The target was a Rieske domain-containing protein from Actinomycetota, a member of a family known for carrying iron–sulfur clusters. The binding site spanned several strands, their neighboring loops and a little helix, offering both acidic side chains and exposed backbone.

Target sequence: MVKQKVCKLDELVSGKARRFEVGSRAIALVRIDDKVYAIGDKCSHADVSLSDGEVLCDTKEIECIRHASSFSLETGKPNTLPATQPVPVYVATVENGEVFIELN

The binder was a 121-residue nanobody, starting from this sequence: QVQLQESGGGLVQPGGSLRLSCAASGFTFSDHNMYWVRQAPEKGLEWVSVITKREGRTYYADSVKGRFTVSRDNAKNTLYLQMNSLKPEDAAQYYCAKGGRGRGYYEGLVRGQGTQVTVSS

This is the structural model for those sequences.
């Protein structure tokens, strides 16, 4: 199991998403309180960045800017049409104030 | 709470220009993506443009590219739509909308009362 440090937790604002390049992948990190979620940054329906989207903290979703479809931060699955295909989800952990993700 | 008020609509001849404004209150304006959508009589809601919250990137429907320009002034909590080279098919009620909980195709977004744009020769 290989973890990569991406950032410090305090670099992330709760309720907001931020794009990171990790290896060859663009990843959206989303902080909600002290928990961090990691998903692929490319919307599966439109060529736009999911990290530009609205974070819906109460339902743990992120909303694509092109058609206002939302994706689960936990599963990557779209919760609303017109998006039908999931985005990748990565394991994100917080250890000693630092954010790590597991790539495969 | 969230309030959006559009203005600047009116009657214009084909080829003319209008500038729409949308005054926003009740939320942190700079933290949200903002949309322009429009609705012609007996038609569904049509997406026109979006401007993002952070870097202010802009995207347009193909039907308005090159003619319309969206912008925002975060210090004044105001969204703008500059509409040039207006065509009869642009006639519609124009709404600004706040990002979040759109439920696809902008159906769930909070929007204002709208402002009417009429294009007539």
């Amino acid at each position: 199991m290989v973890k990569q440090k991406v950032c410090k937790l305090d670099e992330l604002v709760s309720g907001k998403a931020r794009r990171f390049e990790v290896g060859s992948r663009a990843i959206a990190l989303v902080r909600i309180d002290d928990k961090v979620y990691a998903i692929g940054d490319k919307c599966s329906h439109a060529d736009v960045s999911l990290s530009d989207g609205e974070v819906l903290c109460d339902t743990k979703e992120i909303e694509c800017i092109r058609h206002a479809s939302s994706f689960s931060l936990e599963t990557g699955k779209p919760n609303t049409l017109p998006a039908t295909q999931p985005v990748p989800v990565y394991v994100a952990t917080v250890e000693n104030g630092e954010v790590f993700i597991e790539l495969n | 709470q969230v309030q959006l008020q559009e203005s600047g609509g009116g009657l214009v001849q084909p080829g003319g220009s209008l500038r729409l404004s949308c005054a926003a209150s009740g939320f942190t304006f700079s933290d949200h993506n903002m949309y322009w959508v429009r609705q012609a009589p007996e038609k569904g809601l049509e997406w026109v443009s979006v401007i993002t919250k952070r870097e202010g990137r802009t995207y347009y429907a193909d039907s308005v590219k090159g003619r319309f320009t969206v912008s925002r002034d975060n210090a004044k909590n105001t969204l703008y739509l500059q509409m040039n080279s207006l065509k009869p098919e642009d006639a519609a009620q124009y709404y600004c909308a706040k990002g979040g909980r759109g439920r696809g195709y902008y159906e769930g977004l909070v929007r204002g009362q709208g402002t009417q744009v009429t294009v007539s020769s």

Residues are numbered sequentially along each chain, with no antibody scheme. All structures and outcomes here were computed rather than measured, so every effect on binding is a prediction. Each step made one or two substitutions in the current lead, the best design up to that point.

## Step 1: T52→F

T52→F, in CDR2, was predicted to be unfavorable for binding. The threonine had rested against target D52, and the variant could not be placed on the target with confidence. A phenyl ring was probably too bulky and nonpolar for a spot beside a carboxylate. The starting design remained the current lead.

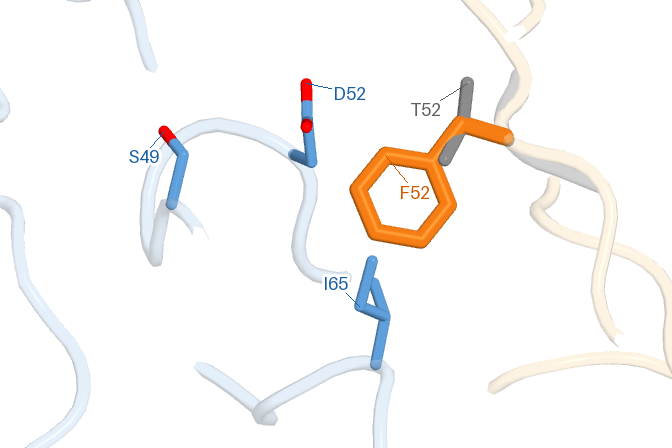
T52→F overlaid on the earlier pose near target S49, D52 and I65, with the old side chain in gray, the new one in orange and target residues in blue. Throughout, dashed lines are the polar contacts of just the one model drawn; the discussion ignores those that don't recur across predictions.

## Step 2: G99→S/G104→Y

For the G99→S/G104→Y variant, modeled binding deteriorated, and both CDR3 glycines stayed. G99 had only grazed target E54 and E63, while G104 had made a backbone-to-backbone hydrogen bond with target A68. No reliable pose emerged. Either new side chain might have crowded the site or distorted the loop.

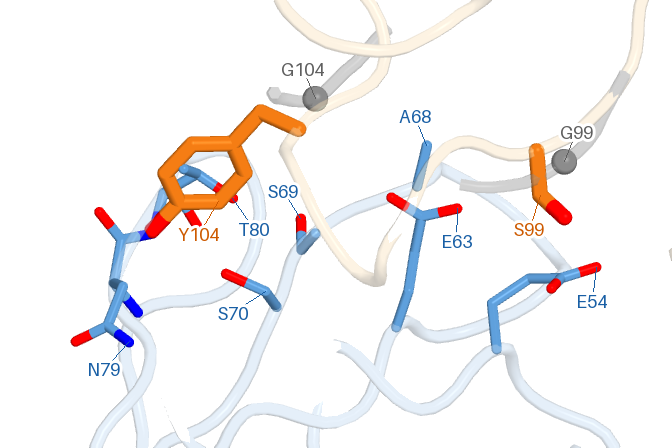
G99→S/G104→Y overlaid on the earlier pose, with target E54, E63, A68 and S70 among the residues shown.

## Step 3: Y105→V

The Y105→V variant showed reduced predicted binding and was dropped. This CDR3 tyrosine had packed against target P82, and with valine the binding geometry became uncertain. Aromatic rings pair well with proline, and a short, branched side chain may have lacked the reach to replace one.

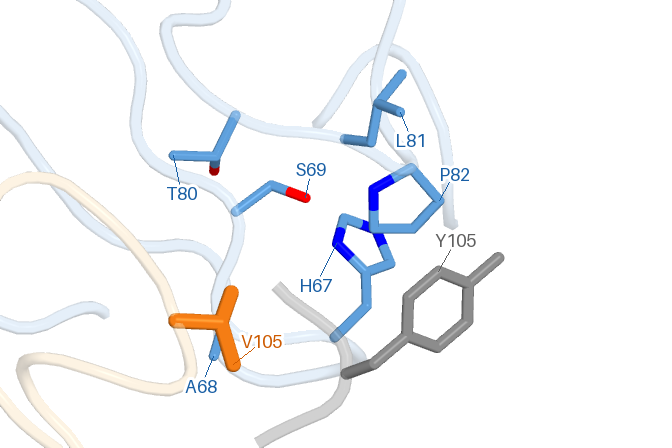
Y105→V overlaid on the earlier pose near target H67, L81 and P82.

## Step 4: G99→K

Following G99→K, the modeled complex showed impaired binding, so glycine was retained. Lysine might seem a natural partner for target E54 and E63, which G99 had brushed, yet the variant found no convincing placement. Space or backbone flexibility at the base of CDR3 probably mattered more than complementary charge.

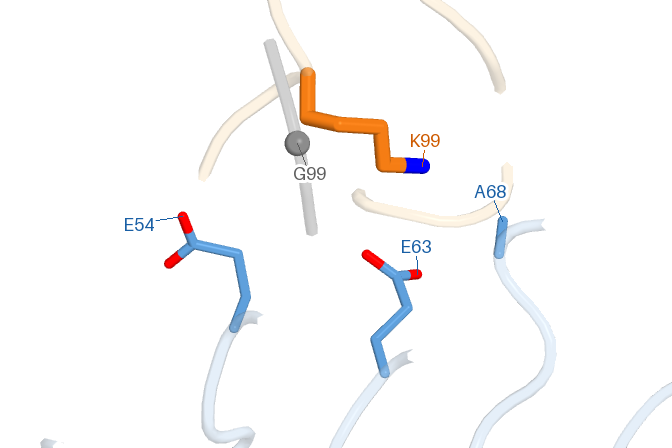
G99→K with target E54, E63 and A68.

## Step 5: Y35→W/L109→Y

The prediction for Y35→W/L109→Y was unfavorable, and the current lead stood. In CDR1, Y35 had packed against target I65 and hydrogen-bonded to its backbone. In CDR3, L109 had scarcely reached target E63. Enlarging both left no trustworthy pose, which could reflect crowding at either position.

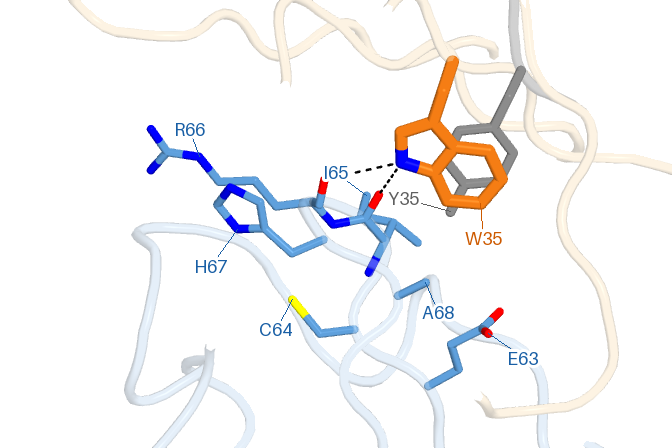
The Y35→W substitution beside the target stretch from E63 to A68.

## Step 6: G100→R

With G100→R, binding was expected to deteriorate, and the substitution was set aside. G100 in CDR3 had hydrogen-bonded to target E63 through its backbone, and the arginine variant had no well-defined binding mode. As at position 99, a long basic side chain may have kept the loop from lying close to the acidic surface.

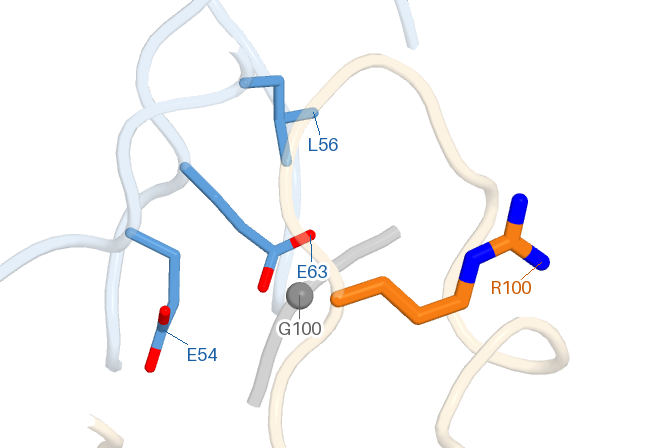
G100→R overlaid on the earlier pose near target E54, L56 and E63.

## Step 7: Y106→Q

The Y106→Q variant showed improved predicted binding and became the current lead. The CDR3 tyrosine had leaned on target H67 and hydrogen-bonded to the backbone of target R66, whereas glutamine made no lasting contact.

The benefit seemed to lie elsewhere in the loop. Binder G102 gained backbone hydrogen bonds with target S70, while binder R101 gave up its packing against target L56 and its salt bridge to target D58. Removing the ring may have let CDR3 settle along the target strand. The new arrangement also brought binder R54 near target K16, a potentially repulsive pairing of positive charges.

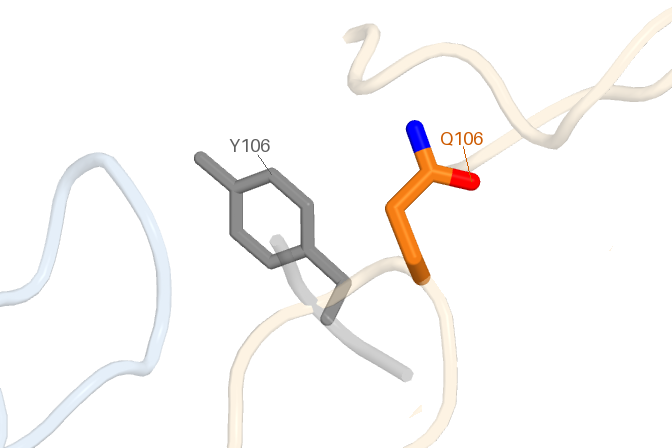
Y106→Q, with the previous binder overlaid on the new pose.

## Step 8: R57→K

After R57→K, the complex showed improved computed binding, and lysine was carried forward. Both versions of this CDR2 residue formed a salt bridge with target D52. Lysine also packed against that aspartate, while binder T52 ceased to. Its compact charged tip may have fitted there more easily than arginine's broad guanidinium group.

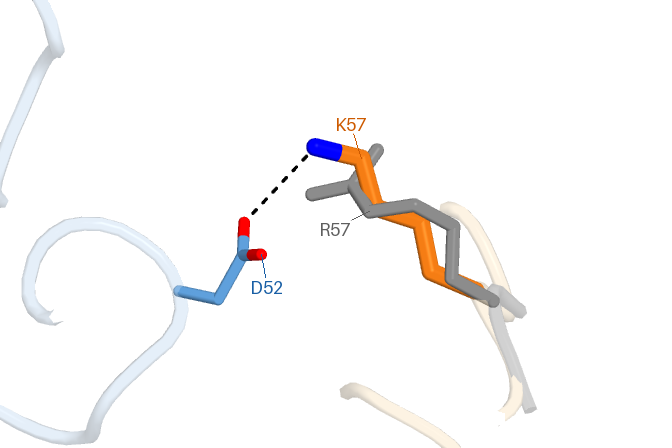
R57→K beside target D52.

## Step 9: K57→R/G99→R

K57→R/G99→R was strongly unfavorable in the prediction, and neither substitution was kept. K57 had formed a salt bridge with target D52, and G99 had skimmed target E54 and E63, but the variant yielded no dependable pose. The pair undid the previous gain and put a large side chain where lysine had already fared poorly, so both changes plausibly contributed.

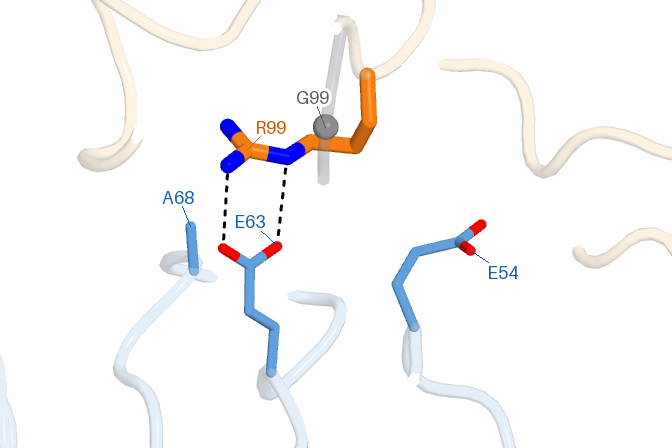
The G99→R substitution with target E54, E63 and A68.

## Step 10: H32→Y

For the H32→Y variant, predicted binding deteriorated sharply, so histidine stayed. In CDR1, H32 had both packed against and hydrogen-bonded to target E54. Tyrosine preserved only the packing. Binder K53 picked up a salt bridge to that glutamate but lost its hydrogen bond to the backbone of target D52. The smaller histidine ring probably held its donor in a position that tyrosine's distant hydroxyl could not match.

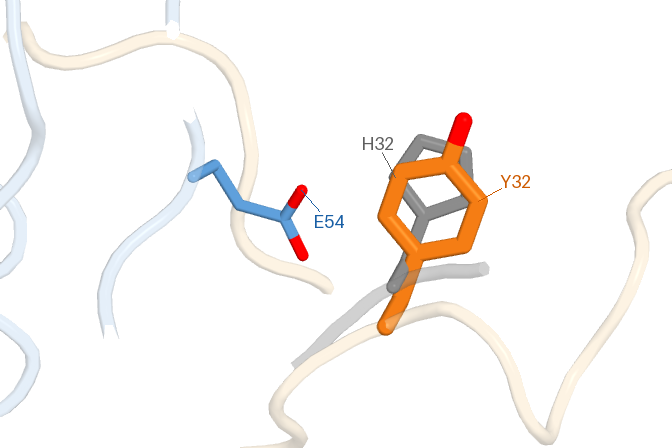
H32→Y beside target E54.

## Step 11: K53→Y/R54→W

The K53→Y/R54→W variant showed improved modeled binding and took over as the current lead. In CDR2, K53 had hydrogen-bonded to the backbone of target D52 and G53. Y53 instead reached the backbone of target G15 and lay against target E54. Where R54 had hardly touched target K16, W54 packed against both K16 and V13 of the target.

Nearby, the hydrogen bond to the backbone of target I65 passed from binder Y35 to framework W47, and binder G100 gained a backbone hydrogen bond to target E54. Covering nonpolar surface and removing a positive charge near target K16 could both have helped, though neither substitution was tested alone.

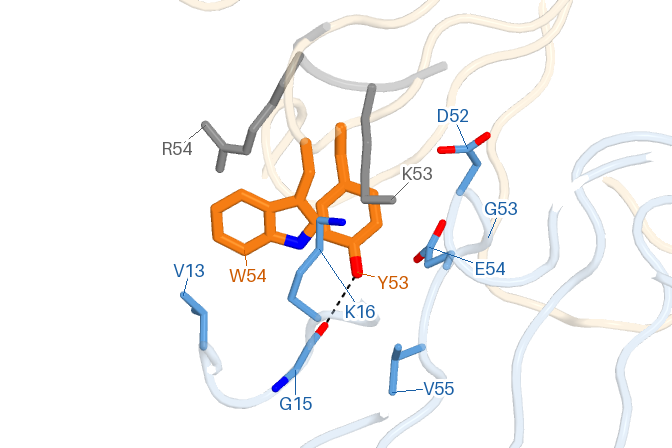
K53→Y/R54→W with target V13, G15, K16 and the stretch from D52 to V55.

## Step 12: Y105→G

Following Y105→G, computed binding was impaired, and tyrosine was retained. By now Y105 was packing against target H67 and pairing with its backbone, whereas glycine made only glancing contacts. Binder Q106 took over the backbone bond, but binder G102 lost its backbone pairing with target S70, as did R103 and G104 with target A68. The ring probably helped hold this whole segment of CDR3 in register.

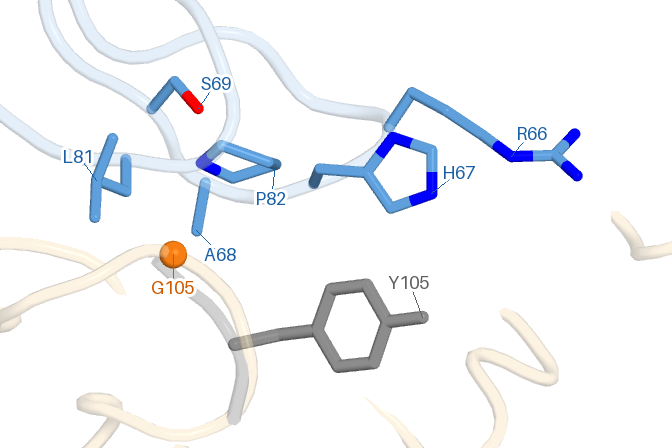
Y105→G near target H67, A68 and P82.

## Step 13: G102→Y

G102→Y was modeled as highly unfavorable and was discarded. The backbone of this CDR3 glycine had hydrogen-bonded to target E63, S70 and N79, while tyrosine held no stable contact. Binder residues 103 to 105 also lost their backbone pairing with target A68 and H67, and new bonds from binder R101 to target E61 and S70 did not compensate. The loop's close approach apparently left no room for a ring.

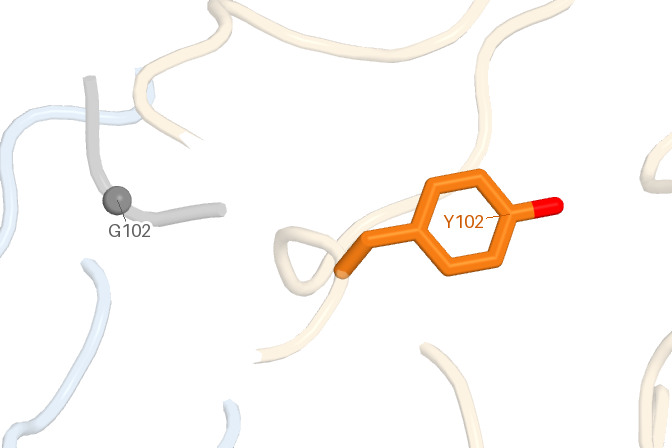
G102→Y, with the previous binder overlaid on the new pose.

## Step 14: H32→Y

With H32→Y, now alongside Y53 and W54, predicted binding again deteriorated steeply, leaving the current lead in place. Tyrosine once more kept the packing against target E54 and lost the hydrogen bond. Binder N33 gained contact with that glutamate, but binder Y53 lost its bond to target G15 and binder Y59 its packing against target D52. A similar result in two backgrounds strengthened the case for histidine's hydrogen bond.

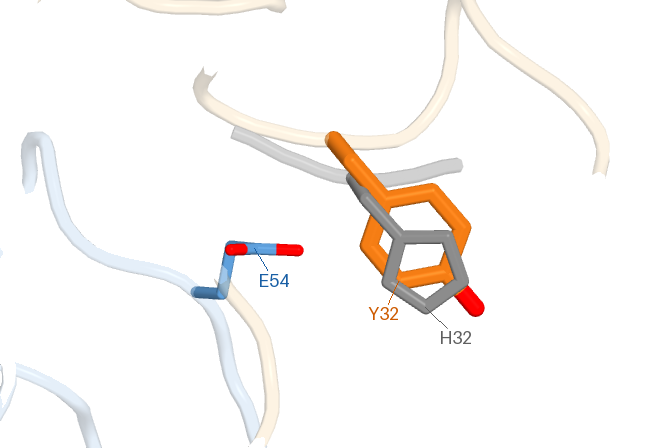
H32→Y shown with target E54.

## Step 15: Y35→L/K57→R

The Y35→L/K57→R variant showed greatly reduced binding in the model and was not kept. Leucine only brushed target I65, where tyrosine had packed, while arginine preserved the salt bridge to target D52. Binder Y105 also lost its backbone bond with target H67. Thinner packing was a plausible cause, but arginine had already ranked below lysine at position 57, so the loss could not be assigned to leucine alone.

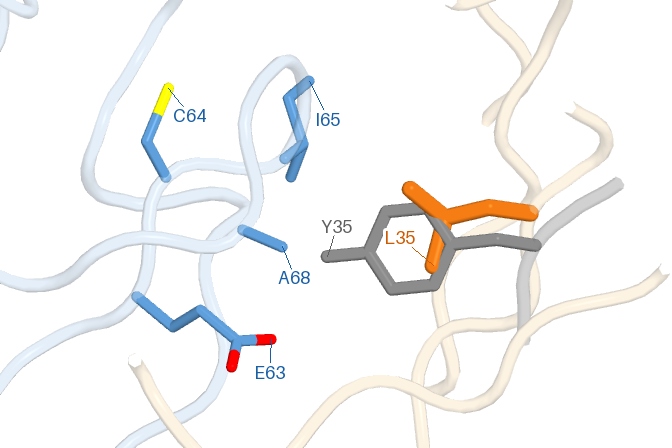
The Y35→L substitution with target E63, C64, I65 and A68.

## Step 16: N33→Y/K57→S

After N33→Y/K57→S, the complex showed severely impaired predicted binding, and both substitutions were dropped. N33 in CDR1 had hydrogen-bonded to the backbone of target D52 and, through its own backbone, to target E54. K57 had supplied the positive partner for target D52. No credible pose remained. Tyrosine may have crowded the site and serine could not form a salt bridge, but their separate effects were unresolved.

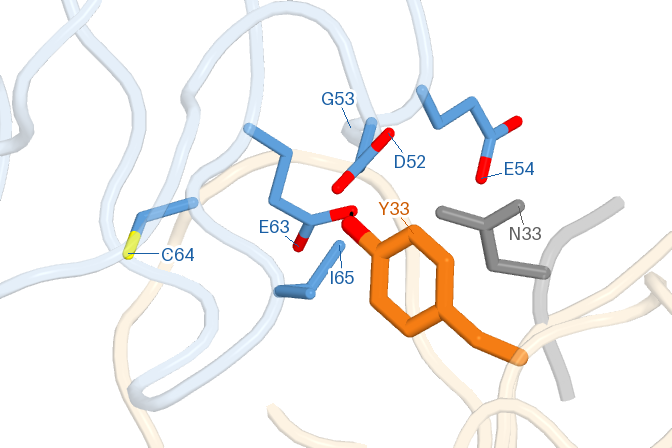
The N33→Y substitution near target D52, E54, E63 and I65.

## Step 17: V50→L

The computed effect of V50→L on binding was unfavorable, so valine stayed. Both side chains at this CDR2 position sat against target I65, and no other contact changed. The contacts did not explain the difference.

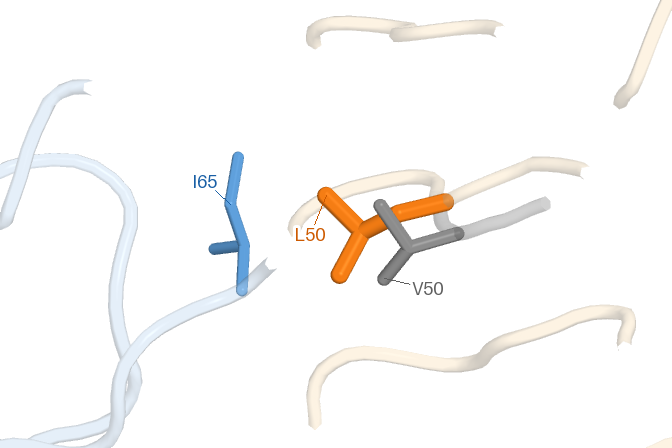
V50→L beside target I65.

## Step 18: H32→Y/W54→D

For the H32→Y/W54→D variant, binding was predicted to deteriorate greatly, and the current lead held. Y32 again lacked the hydrogen bond to target E54, and D54 kept none of tryptophan's packing against target V13 and K16. Binder Y53 also lost its hold on target G15 and E54, and contacts around target I65 rearranged. Aspartate formed no steady salt bridge with target K16, but its own cost was unclear because H32→Y alone had produced a large drop.

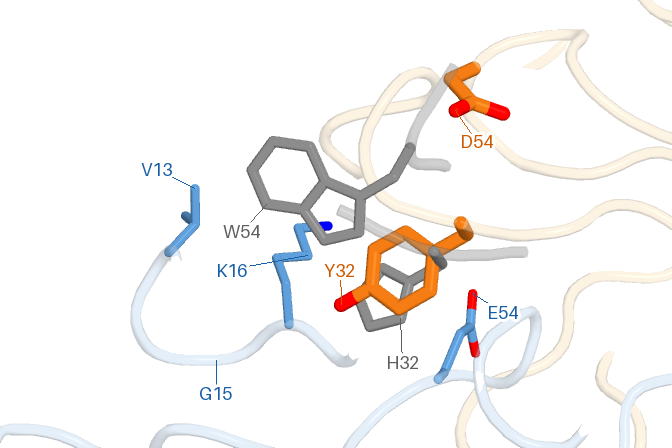
H32→Y/W54→D with target V13, G15, K16 and E54.

## What the predictions favored

The best design was the one from step 11, carrying K53→Y/R54→W/R57→K/Y106→Q. It ranked far above the start, and its interface was predicted with moderate confidence.

Final sequence: QVQLQESGGGLVQPGGSLRLSCAASGFTFSDHNMYWVRQAPEKGLEWVSVITYWEGKTYYADSVKGRFTVSRDNAKNTLYLQMNSLKPEDAAQYYCAKGGRGRGYQEGLVRGQGTQVTVSS

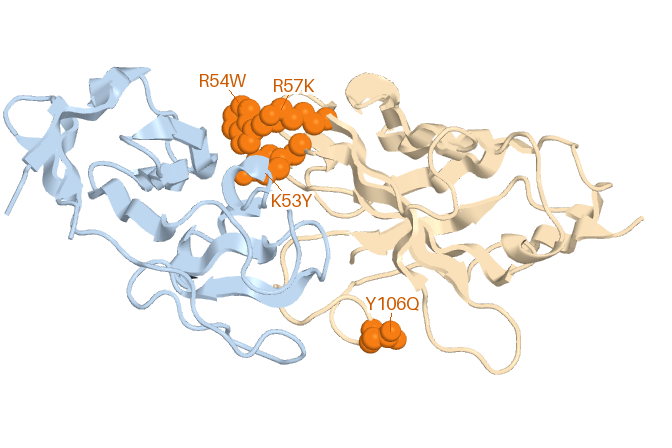
The whole final complex, with the target in pale blue, the binder in pale orange and side chains that differ from the start as orange spheres.

At the target's acidic D52 and E54, the predictions favored well-placed polar partners on the binder: histidine at 32, asparagine at 33 and lysine over arginine at 57. Around target I65, the best design retained the packing of Y35, V50 and Y59, with W47 bonding to the target backbone. Toward target V13, G15 and K16, the aromatic pair Y53 and W54 was preferred to two basic residues.

In CDR3, the predictions favored a slim loop that bound largely through its backbone, along target E63 and H67 to S70. That meant keeping glycine at 99, 100 and 102, and possibly at 104, which was never changed alone. A tyrosine ring was preferred at 105, while glutamine did better than tyrosine at 106. The changes to avoid were added bulk at binder positions 32, 50 and 52, loss of the ring at 105, and large side chains in place of the CDR3 glycines, even when their charge appeared to suit the target.